The target is a 4Fe-4S ferredoxin-type domain-containing protein from Chloroflexota.

Target sequence: MEISGQRLMSENNGVFIRVDIEESLNEDTELCKLLVESCPVDIFALGDADELTTVAENLDECTLCDICTDAAPGQVQIVKLYRE

The site on the target combines a hydrophobic surface (V15, F16, L64 and Y82) with a largely acidic patch (D42, E57, N58, D60 and E61). A 68-residue minibinder meets it mainly through its second and third helices.

Starting binder: SAKEFLKIAANIIAAQKSPDRAMMLIVNTFRARKIKAGVSKKERRKEMRELMKMVVPRIKAKFRRNHQ

Here is the predicted structure of the unmutated complex.
Amino acid sequence: MEISGQRLMSENNGVFIRVDIEESLNEDTELCKLLVESCPVDIFALGDADELTTVAENLDECTLCDICTDAAPGQVQIVKLYRE
Amino acid sequence: SAKEFLKIAANIIAAQKSPDRAMMLIVNTFRARKIKAGVSKKERRKEMRELMKMVVPRIKAKFRRNHQ
Repeated sequence: MEISGQRLMSENNGVFIRVDIEESLNEDTELCKLLVESCPVDIFALGDADELTTVAENLDECTLCDICTDAAPGQVQIVKLYRE
Repeated sequence: SAKEFLKIAANIIAAQKSPDRAMMLIVNTFRARKIKAGVSKKERRKEMRELMKMVVPRIKAKFRRNHQ
């Protein structure tokens, strides 16, 4: 674990996906709650300041269902690391 | 275990023409088997991570040429 103090890419990086979240999404608390409730493997959670975060241990259970990207198009992206 | 599933994953990779379809089949088949076997959510998450560490390189190796 190396620390640069920023949003470490490894915090949102699983083995086969990376979750990219637009910061402006945190202004839409209802959409953040929808994302938390909608993911079938619970990748999303609200942080202490109600910001949308990821649950690192669940990233590798992503089912590639597109529920989150469809709910928040352009604001949540699931980057497929196995395509690189 | 993740190692025991790898043969099944390799067969899926060999049969699929798309990395997305191969990955989706692998993830969802493994998850379904662990749920049916009664494996706890915590243990299933650990096993999926170990499986993906072995699967991702194989997906990349097969489909790299389709990356145009």

All structures and binding effects described here come from computational prediction, and none has been measured. Each variant is made from, and compared with, the parent, meaning the best design so far. Target residues are always identified as such; all other residues, and all mutations, belong to the binder.

## Variant 1: A10→L

A10, in helix 1, has no steady contact with the target. Does A10→L confer improved recognition of the target?

Prediction: No; recognition is essentially unaffected. Leucine makes no steady contact either, which probably explains why the added bulk matters little. The parent stays.

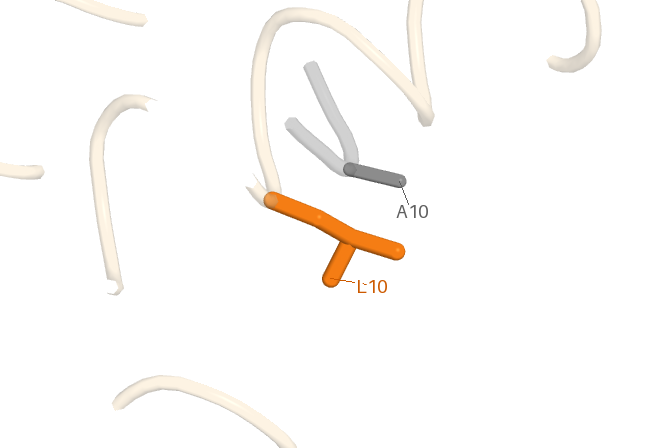
A10→L, with the old side chain gray and the new one orange; target residues, blue in close-ups, are too distant to appear here. Here and below, any dashes link polar atoms that lie close in one sampled model; the description keeps to bonds found in a majority of the models.

## Variant 2: M24→F/M54→K

M24, in helix 2, grazes target T63 and L64, while M54, in helix 3, has no steady target contact. Does M24→F/M54→K render the binder less effective at binding the target?

Prediction: No, it is predicted to be more effective. F24 rests against target L64, a reasonable hydrophobic pairing, and K54 stays out of contact. Neither mutation can take the credit alone. Both enter the new parent.

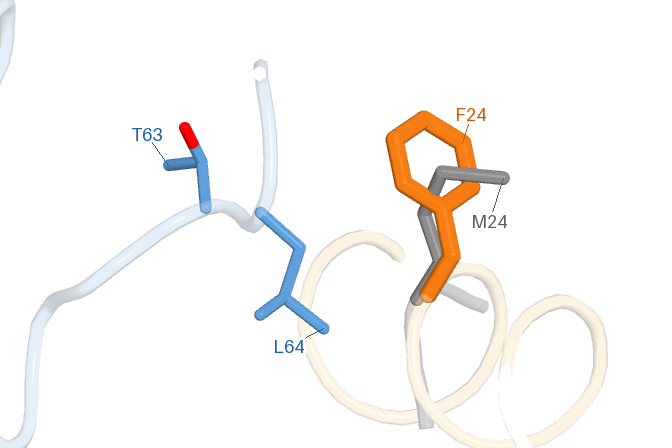
M24→F beside target T63 and L64.

## Variant 3: K53→L

In this parent, K53 of helix 3 has no steady partner on the target. Would K53→L be considered an affinity-maturing change?

Prediction: No, computed affinity stays about flat. Leucine only brushes target V15, apparently too lightly to matter. The mutation is dropped.

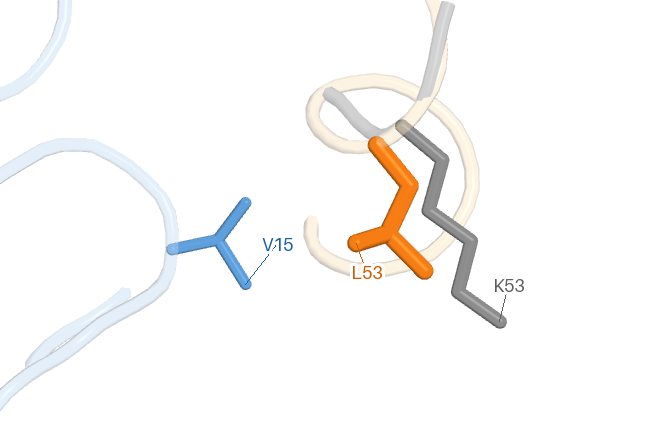
K53→L near target V15.

## Variant 4: D20→E/V56→Y

D20, in helix 2, forms a hydrogen bond with target Y82 and a salt bridge with target R83. V56, in helix 3, lies against the same tyrosine. Does D20→E/V56→Y confer improved recognition of the target?

Prediction: No, modelled recognition worsens greatly, and the binder can no longer be placed reliably on the target. The bulky new ring may crowd target Y82, or the longer glutamate may misalign the polar contacts, but the two effects cannot be separated. The parent stays.

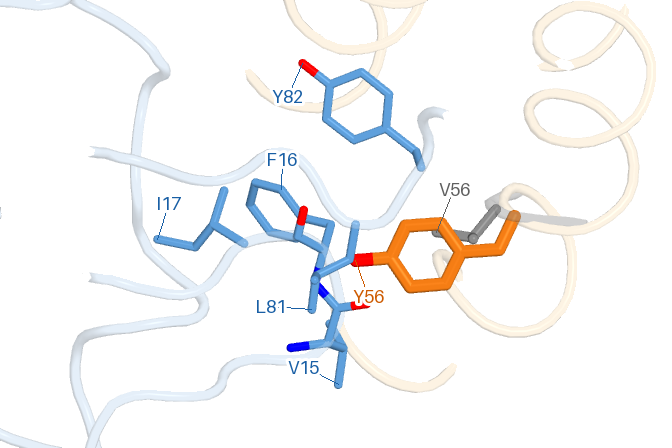
V56→Y, with the variant laid onto the parent's pose, among target V15, F16, I17, L81 and Y82.

## Variant 5: R45→P

R45, near the start of helix 3, lies against target E57 and hydrogen-bonds to its backbone. Does R45→P render the binder less effective at binding the target?

Prediction: No, it is expected to be far more effective. Proline nestles against target N58 and E61. Elsewhere, V27 gains contact with target T63 and L64, and R31 with target V41, while M23 leaves target L64 and K41 loses a hydrogen bond to target N58.

Proline is often tolerated in a helix's first turn, and its compact, rigid ring may let both helices seat better. This variant becomes the parent.

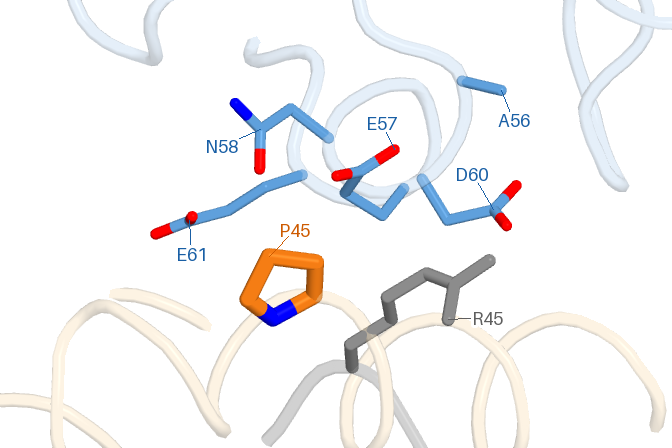
R45→P with target E57, N58, D60 and E61.

## Variant 6: A61→L/H67→N

Neither A61, in helix 3, nor H67, in the terminal loop, steadily touches the target in the parent. Would A61→L/H67→N be considered an affinity-maturing change?

Prediction: No, it sharply erodes predicted affinity. The new residues also lack steady contacts, yet V27 parts from target L64 and R31 stops resting on target V41 and E61, while M48 gains target D60. The effect seems indirect, and contacts at the mutated positions do not explain it. Neither mutation is kept.

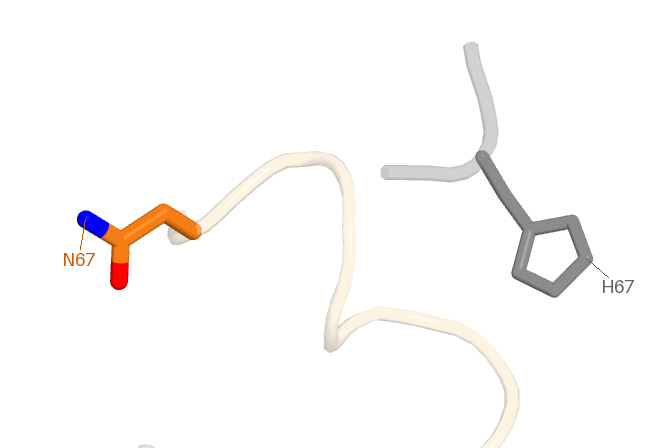
H67→N, with the parent laid onto the variant's pose and no target residue near enough to draw.

## Variant 7: V27→T/R44→K

V27, in helix 2, sits against target F16, T63 and L64. R44, in helix 3, lies along target E61 and forms a salt bridge with it. Does V27→T/R44→K confer improved recognition of the target?

Prediction: No, computed recognition worsens. T27 retains only target F16, and K44 has no steady contact. R31 also loses its salt bridge to target E61, although K34 gains one. Threonine's hydroxyl may suit the hydrophobic surface poorly, and lysine may lack arginine's reach; either could contribute. The parent stays.

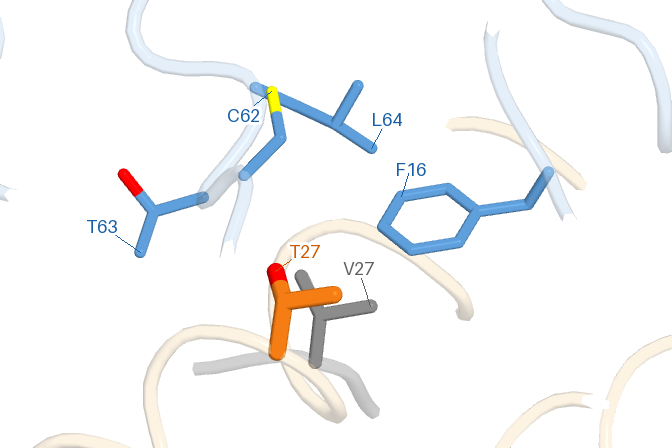
V27→T facing target F16, C62, T63 and L64.

## Variant 8: R44→V/R64→K

R44 pairs with target E61, whereas R64, late in helix 3, has no steady target contact. Does R44→V/R64→K render the binder less effective at binding the target?

Prediction: Yes, it is modelled as less effective. V44 still touches target E61 but cannot form a salt bridge. V27 also loses target L64, and P45 loses target N58. The missing charge pair is a plausible cause, though this variant does not isolate it. Both mutations are dropped.

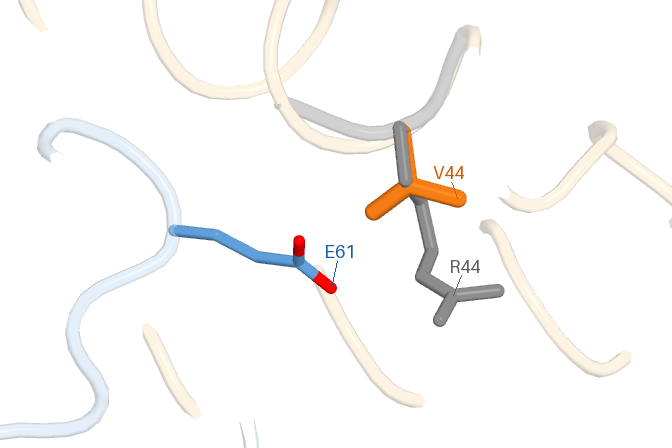
R44→V beside target E61.

## Variant 9: P19→I/N28→H

In helix 2, P19 rests on target Y82, and N28 hydrogen-bonds to the backbone of target T63. Would P19→I/N28→H be considered an affinity-maturing change?

Prediction: No, expected affinity falls steeply. Both interactions survive, and H28 also leans on target T63, but V27 loses target L64 and R31 fits less closely against target E61. Removing proline from the helix's start or enlarging residue 28 might shift helix 2, though the contacts hardly explain so large a drop. The parent stays.

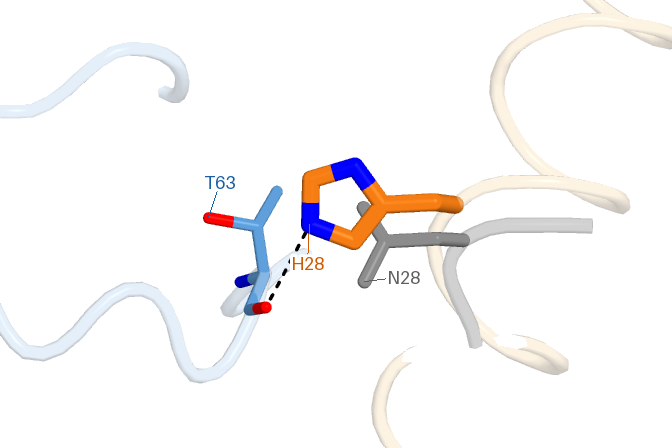
N28→H next to target T63.

## Variant 10: F30→L

F30 lies in helix 2 and makes no steady target contact. Does F30→L confer improved recognition of the target?

Prediction: Yes, predicted recognition improves. L30 has no steady contact either, so the interface offers no direct explanation. The smaller side chain may fit better within the binder's own fold. F30→L is carried into the new parent.

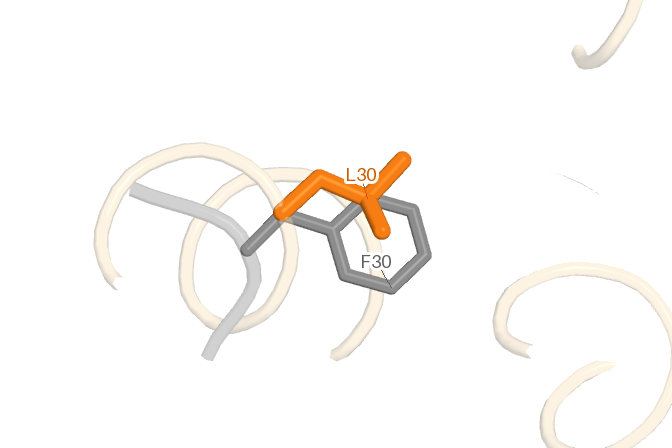
F30→L, with no target residue close enough to show.

## Variant 11: F24→M

F24 rests against target L64, and methionine is the starting residue at this position. Does F24→M render the binder less effective at binding the target?

Prediction: No; it is computed to be about equally effective. M24 only skims target T63 and L64. The ring therefore seems dispensable in this parent, which cautions against crediting it for the gain in variant 2. The parent keeps F24.

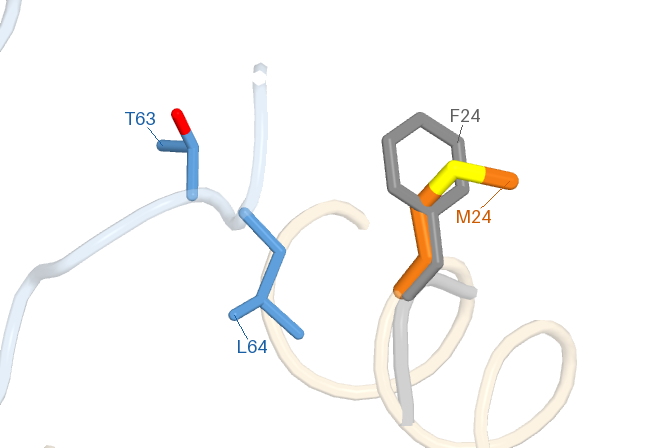
F24→M alongside target T63 and L64.

## Variant 12: P45→N

P45 sits against target N58 and E61. Would P45→N be considered an affinity-maturing change?

Prediction: No, it severely erodes modelled affinity. Asparagine touches target E57 and E61 and hydrogen-bonds to target N58, and K41 gains a salt bridge to target E61. These extra polar contacts apparently cannot replace proline's shape or backbone restraint. P45 stays.

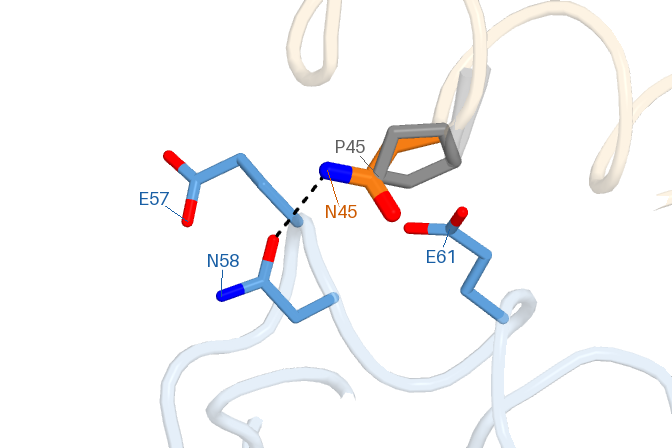
P45→N with target E57, N58 and E61.

## Variant 13: P45→K/I59→A

P45 meets target N58 and E61, and farther along helix 3, I59 presses on target Y82. Does P45→K/I59→A confer improved recognition of the target?

Prediction: No, recognition is expected to be far worse. K45 contacts target E57 and E61 and hydrogen-bonds to target N58. A59 scarcely reaches target Y82, P19 loses that ring too, and R31 sits less snugly on target E61. Losing proline could suffice, judging by variant 12, so the cost of I59→A is unknown. The parent stays.

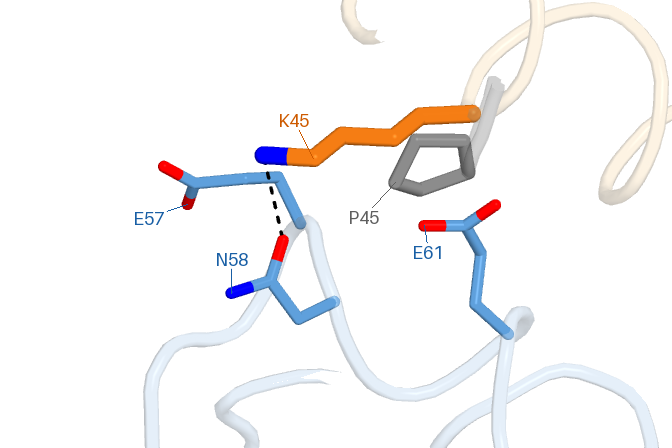
P45→K near target E57, N58 and E61.

## Variant 14: F24→Y

The ring of F24 lies on target L64, and tyrosine adds a hydroxyl to it. Does F24→Y render the binder less effective at binding the target?

Prediction: No; predicted binding is about the same. Y24 keeps the contact with target L64. Together with the methionine result, this suggests a position tolerant of several large, mostly nonpolar side chains. F24 is retained.

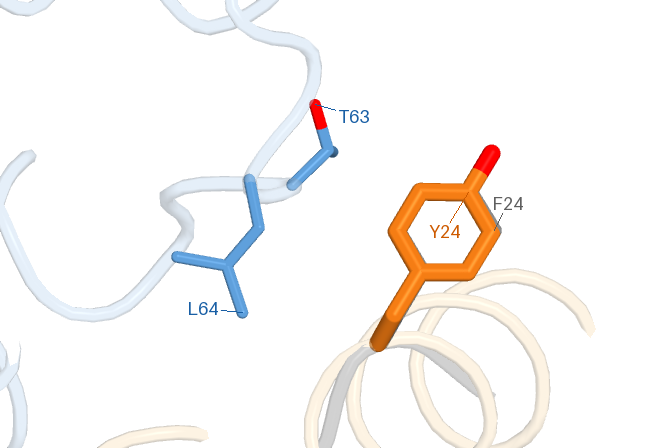
F24→Y beside target T63 and L64.

## Variant 15: R49→K

R49, in helix 3, lies across target V15 and D60 and forms a salt bridge with the latter. Would R49→K be considered an affinity-maturing change?

Prediction: No, modelled affinity stays roughly flat. Lysine touches both residues without forming the salt bridge, so a long, positive side chain seems sufficient here. The parent keeps R49.

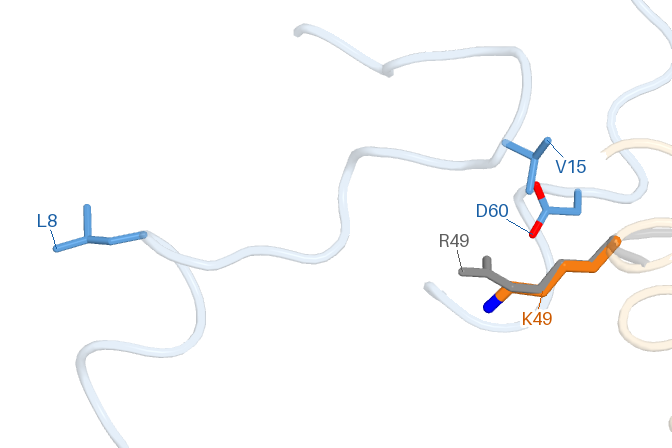
R49→K with target L8, V15 and D60.

## Variant 16: R49→P

The same arginine, spanning target V15 and D60, sits one helical turn beyond P45. Does R49→P confer improved recognition of the target?

Prediction: No, recognition worsens in the model. P49 touches only target D60. V27 loses target L64, and R31 and R44 fit less closely against target E61, although K34 and M48 gain contacts in the acidic patch. Proline is probably too short to reach target V15, and this deep in a helix it may distort the backbone. The parent stays.

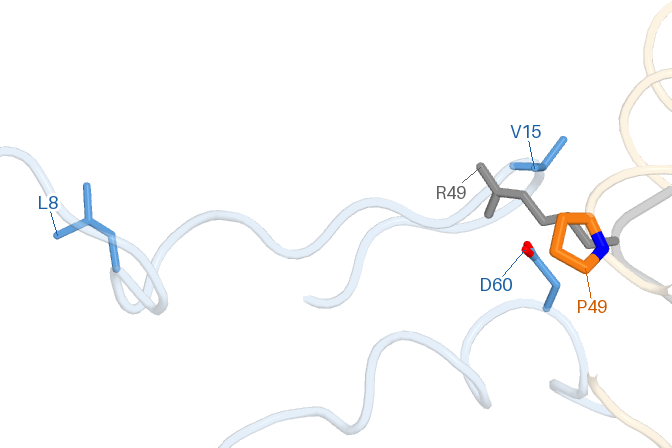
R49→P near target L8, V15 and D60.

## Variant 17: R44→M

R44 offers target E61 both close contact and an opposite charge. Does R44→M render the binder less effective at binding the target?

Prediction: Yes, it is predicted to be less effective. Methionine keeps the contact but loses the salt bridge. V27, R31 and P45 part from target L64, V41 and N58, respectively, while M23 gains target L64 and M48 gains target E61. This single mutation suggests that the bridge matters, consistent with its absence in the lysine and valine variants. R44 stays.

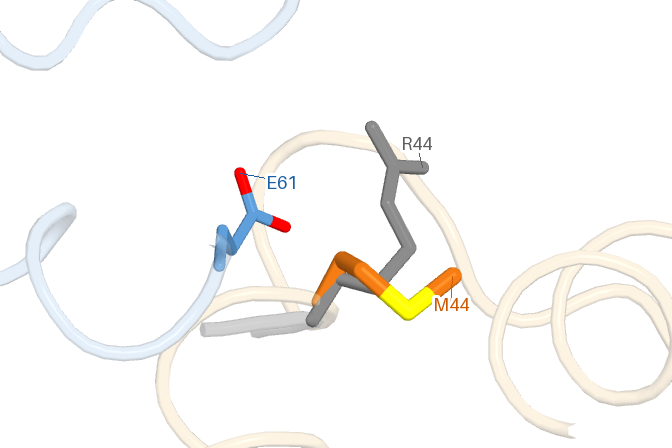
R44→M next to target E61.

## Variant 18: K53→R

In the current parent, K53 rests against target V15. Would K53→R be considered an affinity-maturing change?

Prediction: No, expected affinity is essentially level. Arginine keeps that contact, and D20 loses its hydrogen bond to target Y82 with no evident net cost. As with leucine earlier, the choice of side chain here seems to matter little. The parent is unchanged.

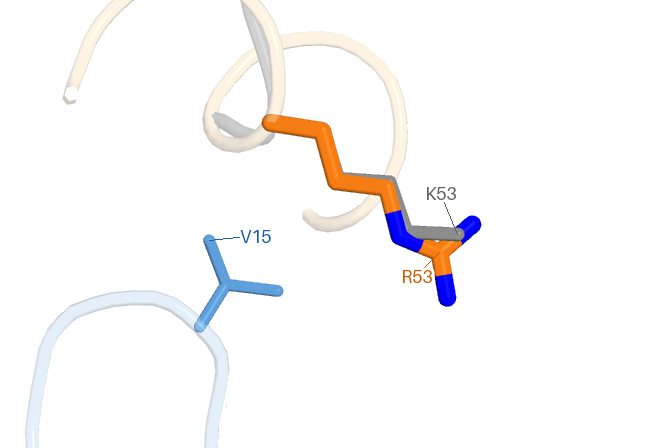
K53→R beside target V15.

## Variant 19: P45→H

The small ring of P45 fits against target N58 and E61. Does P45→H confer improved recognition of the target?

Prediction: No, computed recognition worsens greatly. Histidine touches target E57, N58, D60 and E61 and hydrogen-bonds to the backbone of target E57, while R31 loosens against target E61. Again, broader contact appears a poor substitute for proline's compact rigidity. The parent stays.

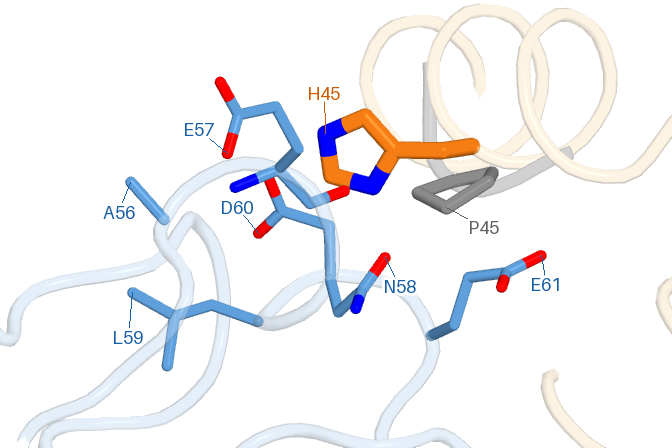
P45→H among target E57, N58, D60 and E61.

## The final design

The best design overall is variant 10, carrying M24→F/F30→L/R45→P/M54→K. It is predicted to bind far better than the starting binder, and its interface is modelled with confidence.

Final binder: SAKEFLKIAANIIAAQKSPDRAMFLIVNTLRARKIKAGVSKKERPKEMRELMKKVVPRIKAKFRRNHQ

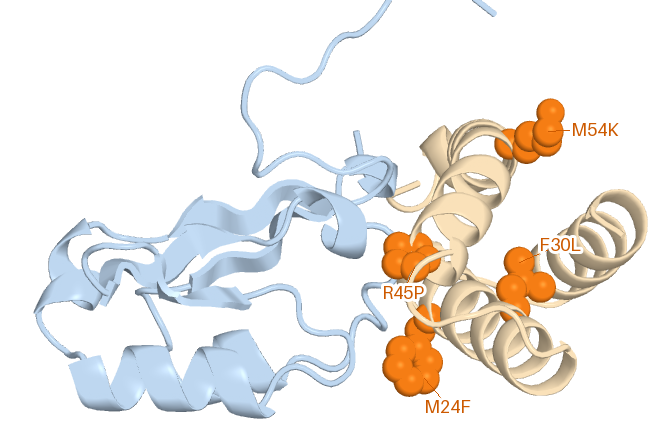
The whole final complex, with the target pale blue, the binder pale orange and the side chains that differ from the start as orange spheres.

## What this target wants from a binder

At the acidic patch, the predictions most clearly favor proline at binder position 45, against target N58 and E61, and arginine at 44, bridging to target E61. Position 49 does equally well with arginine or lysine across target V15 and D60. R31 and K41 add salt bridges to target E61 and D42, respectively, though neither is tested by mutation.

On the hydrophobic surface, the favored design covers target V15, F16, L64 and Y82 with nonpolar side chains: P19, M23, F24, V27, M52, V56 and I59. At the edges, D20 pairs with target R83 and N28 bonds to the backbone of target T63. Keeping positions 19, 20, 27, 28, 56 and 59 as they are is prudent, although the evidence comes only from paired mutations. Position 24 accepts phenylalanine, tyrosine or methionine, and position 53 is also permissive. Outside the interface, leucine is favored over phenylalanine at 30.

The predictions argue against trading P45 for hydrogen-bonding side chains, giving up the R44 salt bridge or placing proline at 49. They also warn against assuming that a residue is safe to change simply because it does not touch the target.